Q: Which surface of the target does this minibinder cover?

A: It lies along a strand of a bacterial nuclear transport factor 2 family protein, pairing backbone to backbone and reaching nearby loops and a helix. The structures and binding effects described here, however plausible, are computed rather than measured.

Q: The target's sequence is: MEISTDPGREVFEAIDLPQNGAIGDEPAAIAQALYGTQEFIEGNYTEESLFVGMDPTQAVLLFTRLGLADDSVRGIRYRLEFVPYEGEQWELVWAGQQFMCWPGRGHENWETELCY

The starting binder is: QEIVKVEVELPDGRKFEKEIDVNMMYAYDDGNRYEYVLVKDGYVMYIFVYRDGDKWKVEIVVEPLKLKQ

The predicted pose of the binder on its target:
């Protein structure tokens, strides 16, 4: 059982794919451009990309944002699935999300339930 | 569980330490190579972790975060 820490699609809430920016050279770069910060943020905010699956036909990436300035949501974790696209590129074909809440605002593990 | 501690120096001279659990990463090259990408403080850090004999080696490339225009 060498494989995967991949949680699978079933523990994420599926979300709509964007109309633009879903194709690019690297899955982590696509994820950052689509779901990452739109401005420079210093301090406790981070973004992390972790591959949980990769072969010639698919790449599966967990993209995690932690330290959000939101009152209730501490982090958002995305499961992003990519397939090859012409010219050694990747195309995003499935996306889902989970939340982690600040203490006292809901669940403090990764779940699909909204924070309050 | 196997933790690799990495010290990253940013181009502006700031330093921080990152602990990487290699058992949580997908392995390339028959389990000998791992890739981790971290964005912090306006930088993108590509962290490559290799198994070399009985030791871990780390290579880091740091670039400015480029925001889509």
């Amino acid at each position: 059982m060498e494989i995967s820490t991949d949680p699978g699609r079933e523990v994420f809430e599926a979300i709509d794919l964007p109309q633009n920016g879903a194709i690019g050279d690297e899955p982590a770069a696509i994820a950052q451009a689509l779901y990452g910060t739109q401005e420079f943020i210093e301090g406790n905010y981070t973004e992390e990309s972790l591959f949980v699956g990769m072969d010639p036909t698919q790449a599966v990436l967990l993209f995690t944002r932690l330290g959000l300035a939101d009152d209730s949501v501490r982090g958002i974790r995305y499961r992003l699935e990519f397939v090859p696209y012409e010219g050694e590129q990747w195309e995003l074909v499935w996306a889902g999300q989970q939340f982690m809440c600040w203490p006292g605002r809901g669940h403090e593990n990764w779940e699909t339930e909204l924070c309050y | 569980q196997e933790i690799v501690k990495v010290e990253v120096e940013l181009p502006d001279g700031r330093k921080f330490e990152k602990e990487i659990d290699v058992n949580m990463m997908y392995a390339y090259d028959d389990g000998n190579r791992y890739e981790y990408v971290l964005v912090k403080d306006g930088y993108v850090m590509y962290i490559f972790v290799y198994r070399d004999g009985d030791k871990w080696k780390v290579e880091i490339v740091v670039e400015p975060l480029k925001l889509k225009q």

Binder Met24 grazes target Thr5 and Leu50, while Leu65 rests against target Gln32 and Phe40. Would Met24 to Glu with Leu65 to Ile beat the start?

A: Probably not; it should fall far short. No reliable pose emerges, and the start remains the incumbent, the design each candidate builds on.

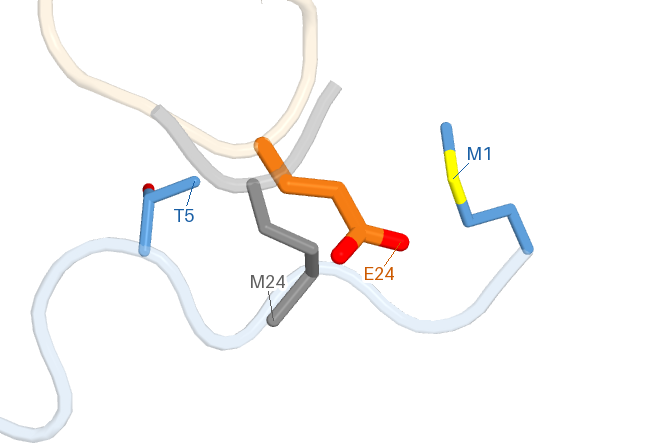
Met24 to Glu near target Met1 and Thr5, with the old side chain gray, the new orange and target residues blue. In every panel, a dashed line is a polar contact in that particular model; a bond that most other predictions lack is treated as absent in the text.

Q: Is binding preserved, improved or reduced by Leu65 to Thr alone?

A: Reduced, in the prediction. The pose is uncertain, but small, polar threonine may cover target Phe40 less well.

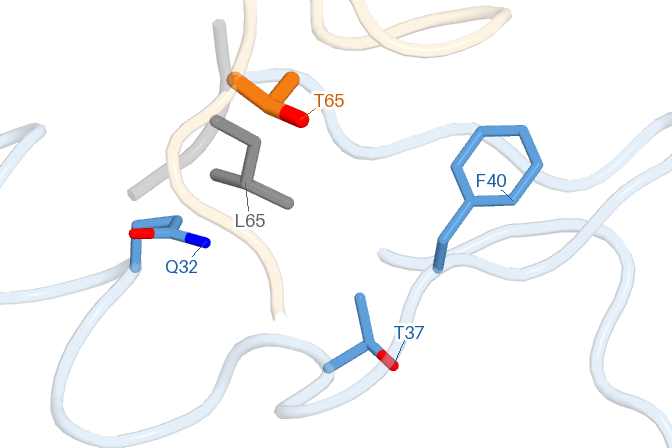
Leu65 to Thr near target Gln32 and Phe40.

Q: Binder Lys18 forms a salt bridge with target Glu48, and Lys68 brushes target Ala33. How is binding affected by Lys18 to Glu, Leu65 to Phe and Lys68 to Tyr?

A: Very negatively, as modelled, with no dependable pose. Replacing the salt bridge with like charges may contribute.

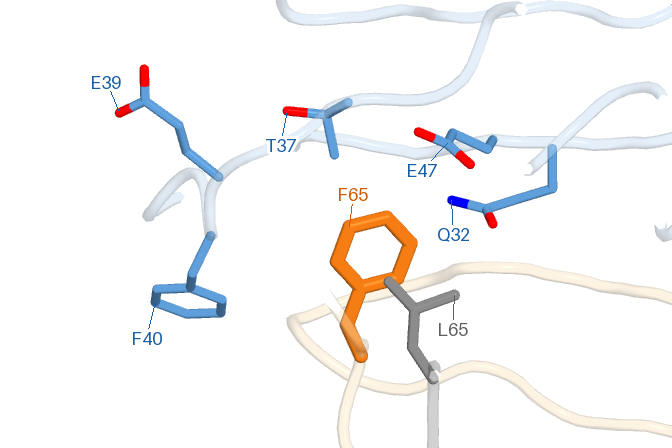
Leu65 to Phe near target Gln32 and Phe40.

Q: Binder Leu67 lies along the target loop from Thr37 to Phe40. How does Leu67 to Ser with Leu65 to His compare with the incumbent?

A: It probably underperforms badly. Its placement is unresolved, but two polar replacements could remove hydrophobic cover from that loop.

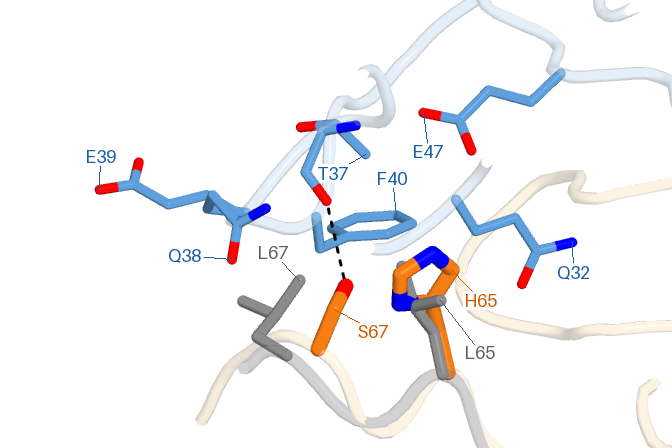
Leu67 to Ser and Leu65 to His near target Thr37 through Phe40.

Q: Binder Asn23 skims target Thr5, and Leu38 meets target Thr46 and Glu48. True or false: Asn23 to Tyr, Leu38 to His and Leu65 to Tyr strengthen binding.

A: False; predicted binding is much weaker. The rings may fit poorly, though no trustworthy structure shows it.

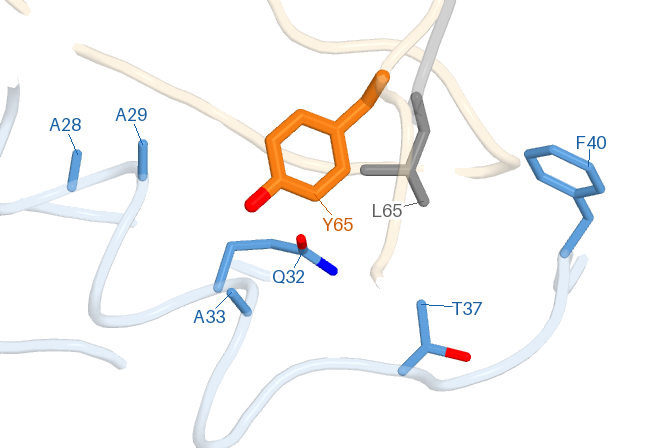
Leu65 to Tyr, overlaid on the earlier pose, near target Gln32 and Phe40.

Q: Binder Val37 pairs backbones with target Ser49; Lys40 touches target Thr46 and hydrogen-bonds to the Gly43 backbone. Do Val37 to Gln, Leu38 to Arg and Lys40 to Asn compromise binding?

A: Yes, they are expected to. The pose is unclear; losing hydrophobic side chains may unsettle the pairing strand.

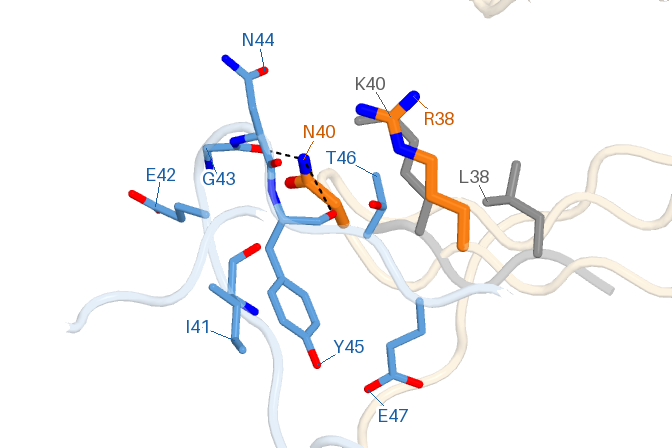
Lys40 to Asn and Leu38 to Arg near target Gly43 and Thr46.

Q: Binder Arg14 just reaches target Glu42. Would Arg14 to Lys, with Val37 to Met opposite target Ser49, beat the incumbent?

A: Most likely, yes, and both mutations carry forward. Lys14 makes no lasting contact, while Met37 keeps the backbone bond and nestles against target Ala28, Gln32 and Ser49. That reach may help, though neither mutation is tested alone.

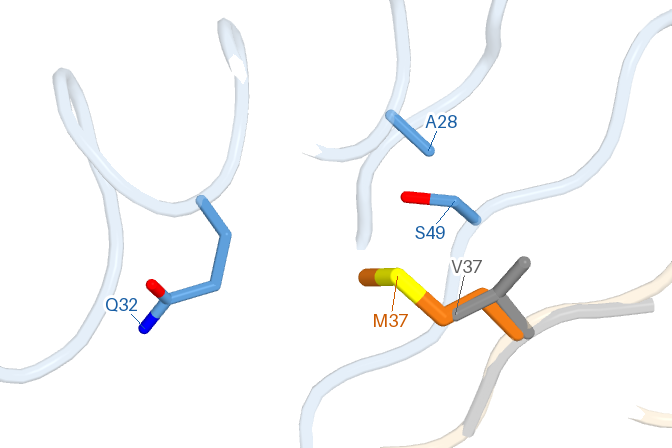
Val37 to Met near target Ala28, Gln32 and Ser49.

Q: Binder Tyr26 covers target Phe51 through Met54, hydrogen-bonding to the backbone at both ends. Does Tyr26 to Met preserve, improve or reduce binding?

A: It reduces predicted binding. Methionine keeps the packing and the backbone pairing with Phe51 but loses the bond to Met54, suggesting that tyrosine's hydroxyl matters.

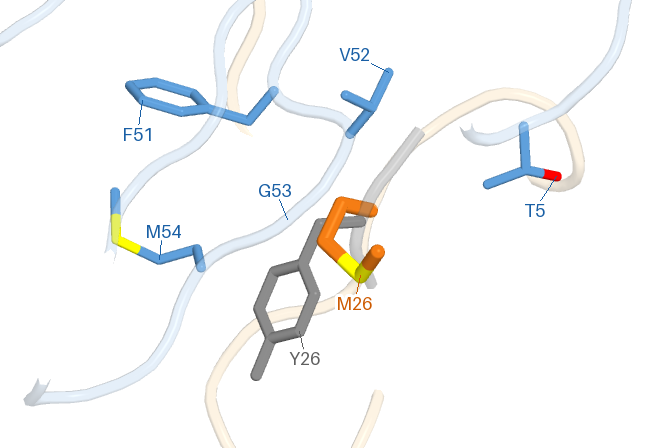
Tyr26 to Met near target Phe51 through Met54.

Q: Binder Leu67 now rests on target Gln38 and Glu39. How is binding affected by Leu67 to Ile?

A: Negatively, as computed. Isoleucine keeps only Glu39, and binder Lys40 and Asp41 lose their bonds to target Gly43. Branching nearer the backbone may suit this loop poorly.

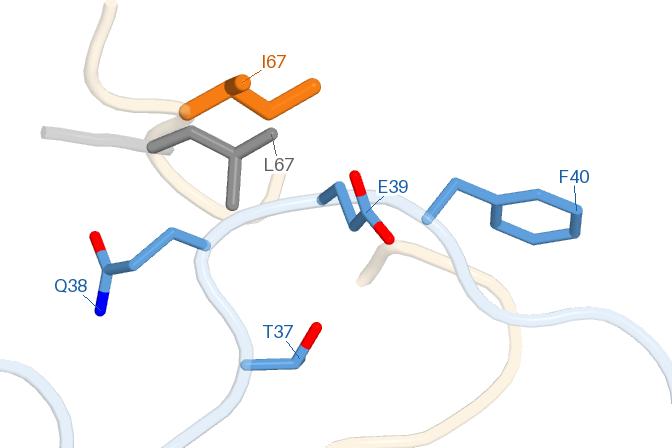
Leu67 to Ile near target Gln38 and Glu39.

Q: Binder Met25 contacts target Leu50, Tyr26 covers its patch, and Leu38 now only skims target Thr46 through Glu48. How does a candidate with Met25 to Lys, Tyr26 to Arg and Leu38 to Phe fare?

A: It probably trails the incumbent by far. No firm pose appears; new charges may be unwelcome on the largely nonpolar patch.

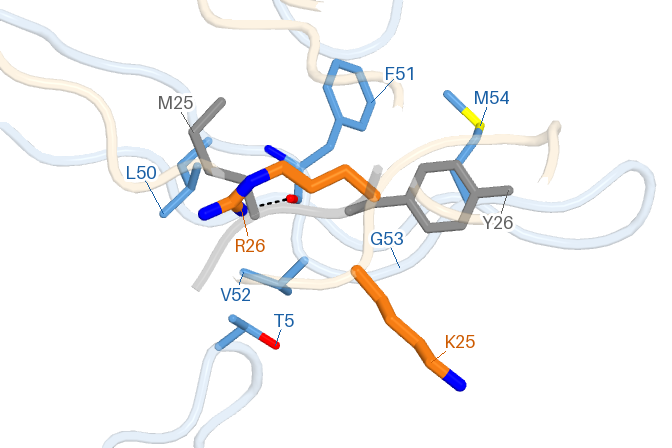
Tyr26 to Arg and Met25 to Lys near target Leu50 through Met54.

Q: Binder Tyr36 hydrogen-bonds to target Glu48 and leans on it and Leu50. True or false: Tyr36 to Gly with Leu38 to Gln strengthens binding.

A: False; modelled binding drops sharply, with no convincing pose. Glycine removes both ring and hydroxyl and may loosen the strand.

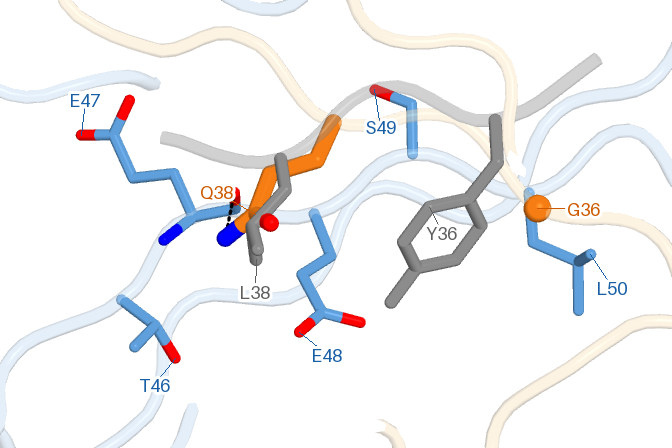
Tyr36 to Gly and Leu38 to Gln near target Glu48 and Leu50.

Q: Binder Met24 now sits against target Thr5. Does Met24 to Glu alone compromise binding?

A: Yes, in the prediction. Glutamate only grazes target Thr5, Leu50 and Phe51. Binder Tyr28 gains contact with Phe51, but the bonds to target Gly43 disappear. A charge probably suits these hydrophobic neighbors poorly.

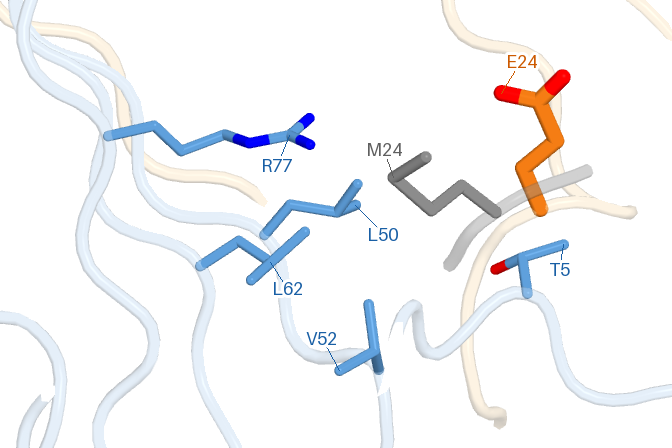
Met24 to Glu near target Thr5 and Leu50.

Q: Would Met24 to Pro, with Lys40 to Gln beside target Gly43 and Thr46, beat the incumbent?

A: Probably not; it should fall far short. Without a credible pose, contacts cannot explain why.

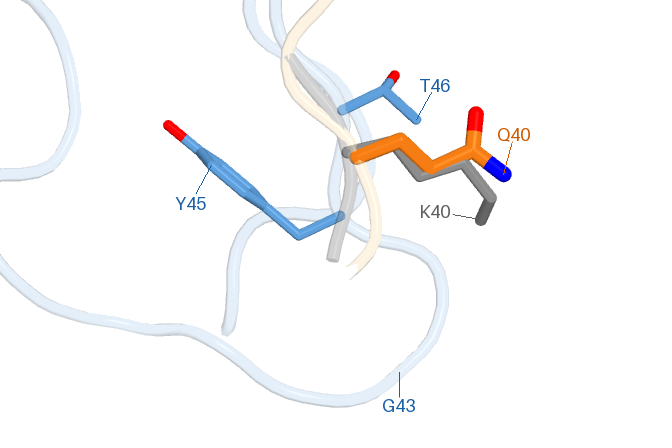
Lys40 to Gln near target Gly43 and Thr46.

Q: Binder Val39 pairs with target Glu47, while Asn23 brushes target Thr5 and Leu65 now skims target Gln32 and Thr37. Is binding preserved, improved or reduced after Asn23 to Ser, Val39 to Leu and Leu65 to Tyr?

A: Greatly reduced, as modelled. The arrangement is uncertain, though losing strand-favoring valine could contribute.

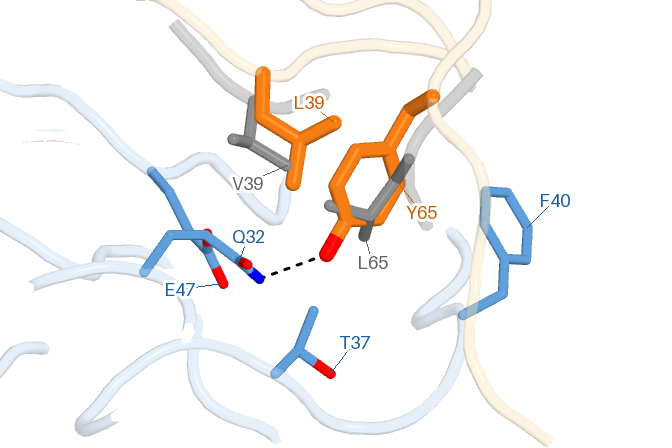
Val39 to Leu and Leu65 to Tyr near target Glu47 and Gln32.

Q: Binder Tyr28 lightly touches target Phe51 and Met54. How is binding affected by Tyr28 to Phe, plus Leu38 to Glu and Lys40 to Leu beside target Thr46?

A: Very negatively, by prediction. No clear pose forms; binder Glu38 might repel target Glu47 and Glu48.

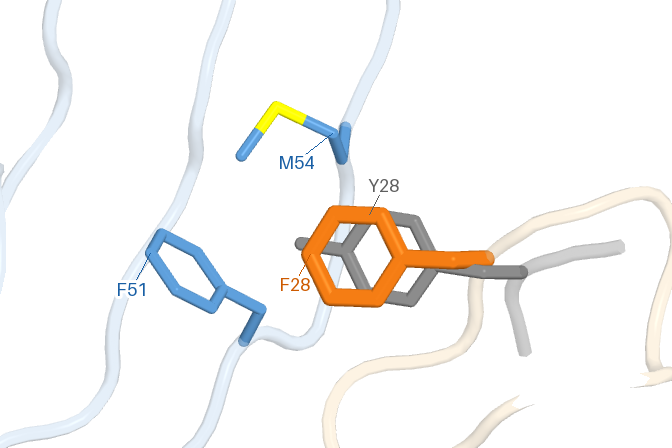
Tyr28 to Phe, overlaid on the earlier pose, near target Phe51 and Met54.

Q: Binder Ala27, in the third strand, has no stable target contact. How does Ala27 to Pro compare with the incumbent?

A: It probably outperforms it by far, and is kept. The proline meets target Met54, and backbone pairing with target Phe51 shifts from binder Tyr26 to Met24. Tyr26 leaves target Gly53, touches target Pro27 and hydrogen-bonds to target Trp90, while binder Met25 releases target Leu50. Proline's rigid backbone may favor this rearrangement.

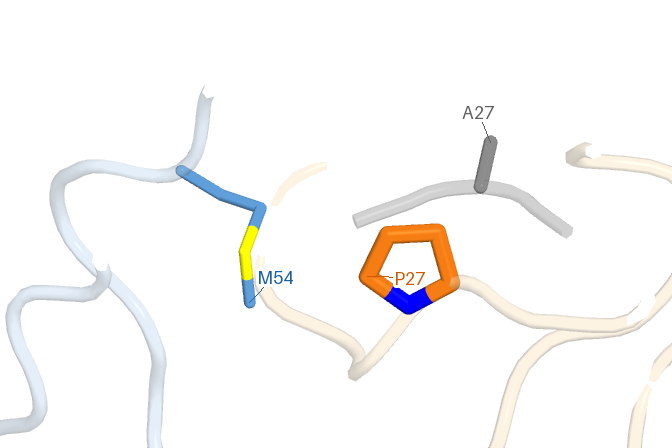
Ala27 to Pro near target Met54, with the old binder overlaid on the new pose.

Q: Binder Tyr36 still bonds to target Glu48, and Leu67 contacts target Glu39 and Phe40. True or false: Tyr36 to Phe with Leu67 to Met strengthens binding.

A: False; expected binding is far weaker. Met67 still covers the loop, but Phe36 loses Glu48, and pairing with target Phe51 slips back to binder Tyr26. The missing hydroxyl is a plausible cause, though not isolated.

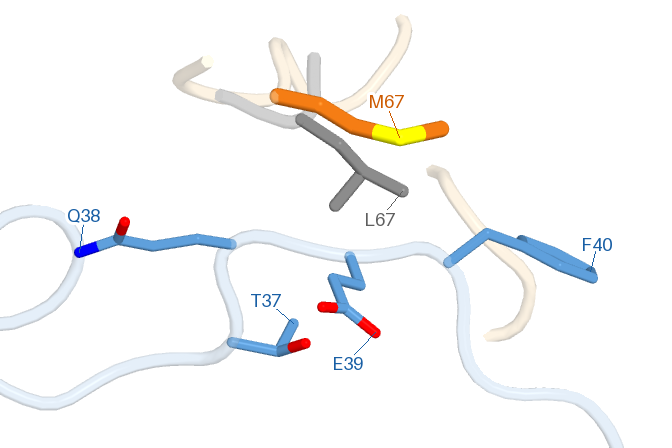
Leu67 to Met near target Gln38, Glu39 and Phe40.

Q: Binder Met24 pairs with target Phe51 and touches Ser4 and Leu50; binder Glu35 sits near like-charged target Glu26. Do Met24 to Val and Glu35 to Arg compromise binding?

A: Yes, severely, as computed. Arg35 gains a salt bridge with Glu26, but Val24 contacts only target Thr5. Binder Tyr26 loses target Pro27 and Trp90, and binder Pro27 loses target Met54. The bridge and some regained packing apparently cannot compensate.

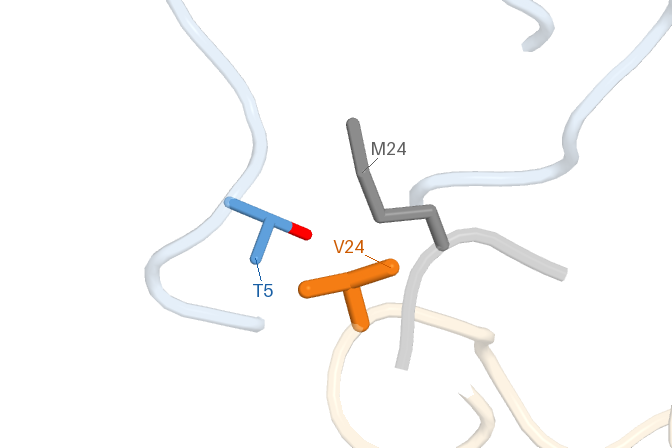
Met24 to Val near target Thr5, with the old binder overlaid on the new pose.

Q: Binder Met37 touches target Ala28 and Gln32 and pairs with Ser49; binder Tyr28 and Met45 lack steady contacts. Would Tyr28 to Leu, Met37 to Val and Met45 to Phe beat the incumbent?

A: Most likely, yes, and all three are kept. Val37 retains Ala28 and the Ser49 bond, Leu28 and Phe45 make no persistent contact, and binder Tyr26 adds target Glu26. These contacts do not clearly explain the gain.

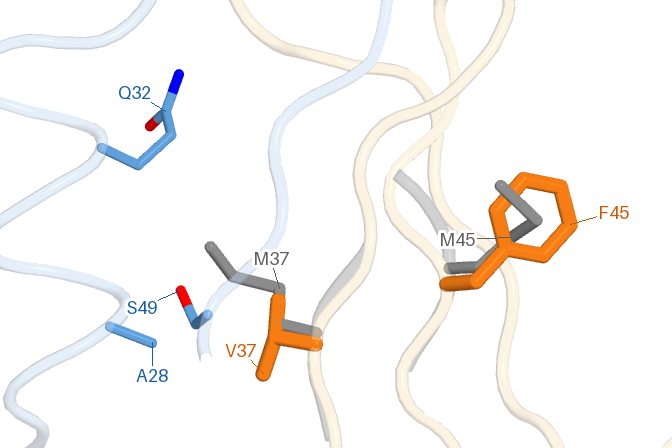
Met37 to Val and Met45 to Phe, with target Ala28, Gln32 and Ser49.

Q: Which design is best overall?

A: That candidate, predicted to bind far better than the start, with a confidently modelled interface. It carries Arg14 to Lys, Ala27 to Pro, Tyr28 to Leu and Met45 to Phe: QEIVKVEVELPDGKKFEKEIDVNMMYPLDDGNRYEYVLVKDGYVFYIFVYRDGDKWKVEIVVEPLKLKQ

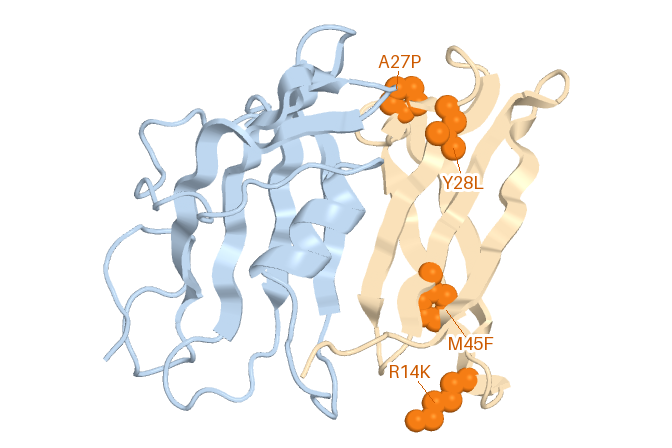
The final complex, with the target pale blue, the binder pale orange and side chains that differ from the start as orange spheres.

Q: What does this target want from a binder?

A: The predictions favor a strand paired with target Glu47 and Ser49, using binder Val39 and either valine or methionine at 37. Binder Lys18 and Tyr36 offer target Glu48 a positive charge and a hydroxyl. Proline at binder position 27 gives the clearest gain, meeting target Met54 while binder Met24 pairs with target Phe51 and binder Tyr26 bonds to target Trp90.

They also favor keeping binder Lys40 and the leucines at 38, 65 and 67, although 38 and 40 are never changed alone. They disfavor glutamate at 24, methionine at 26, threonine at 65 and isoleucine at 67, and suggest avoiding combinations that lose the bonds to target Glu48.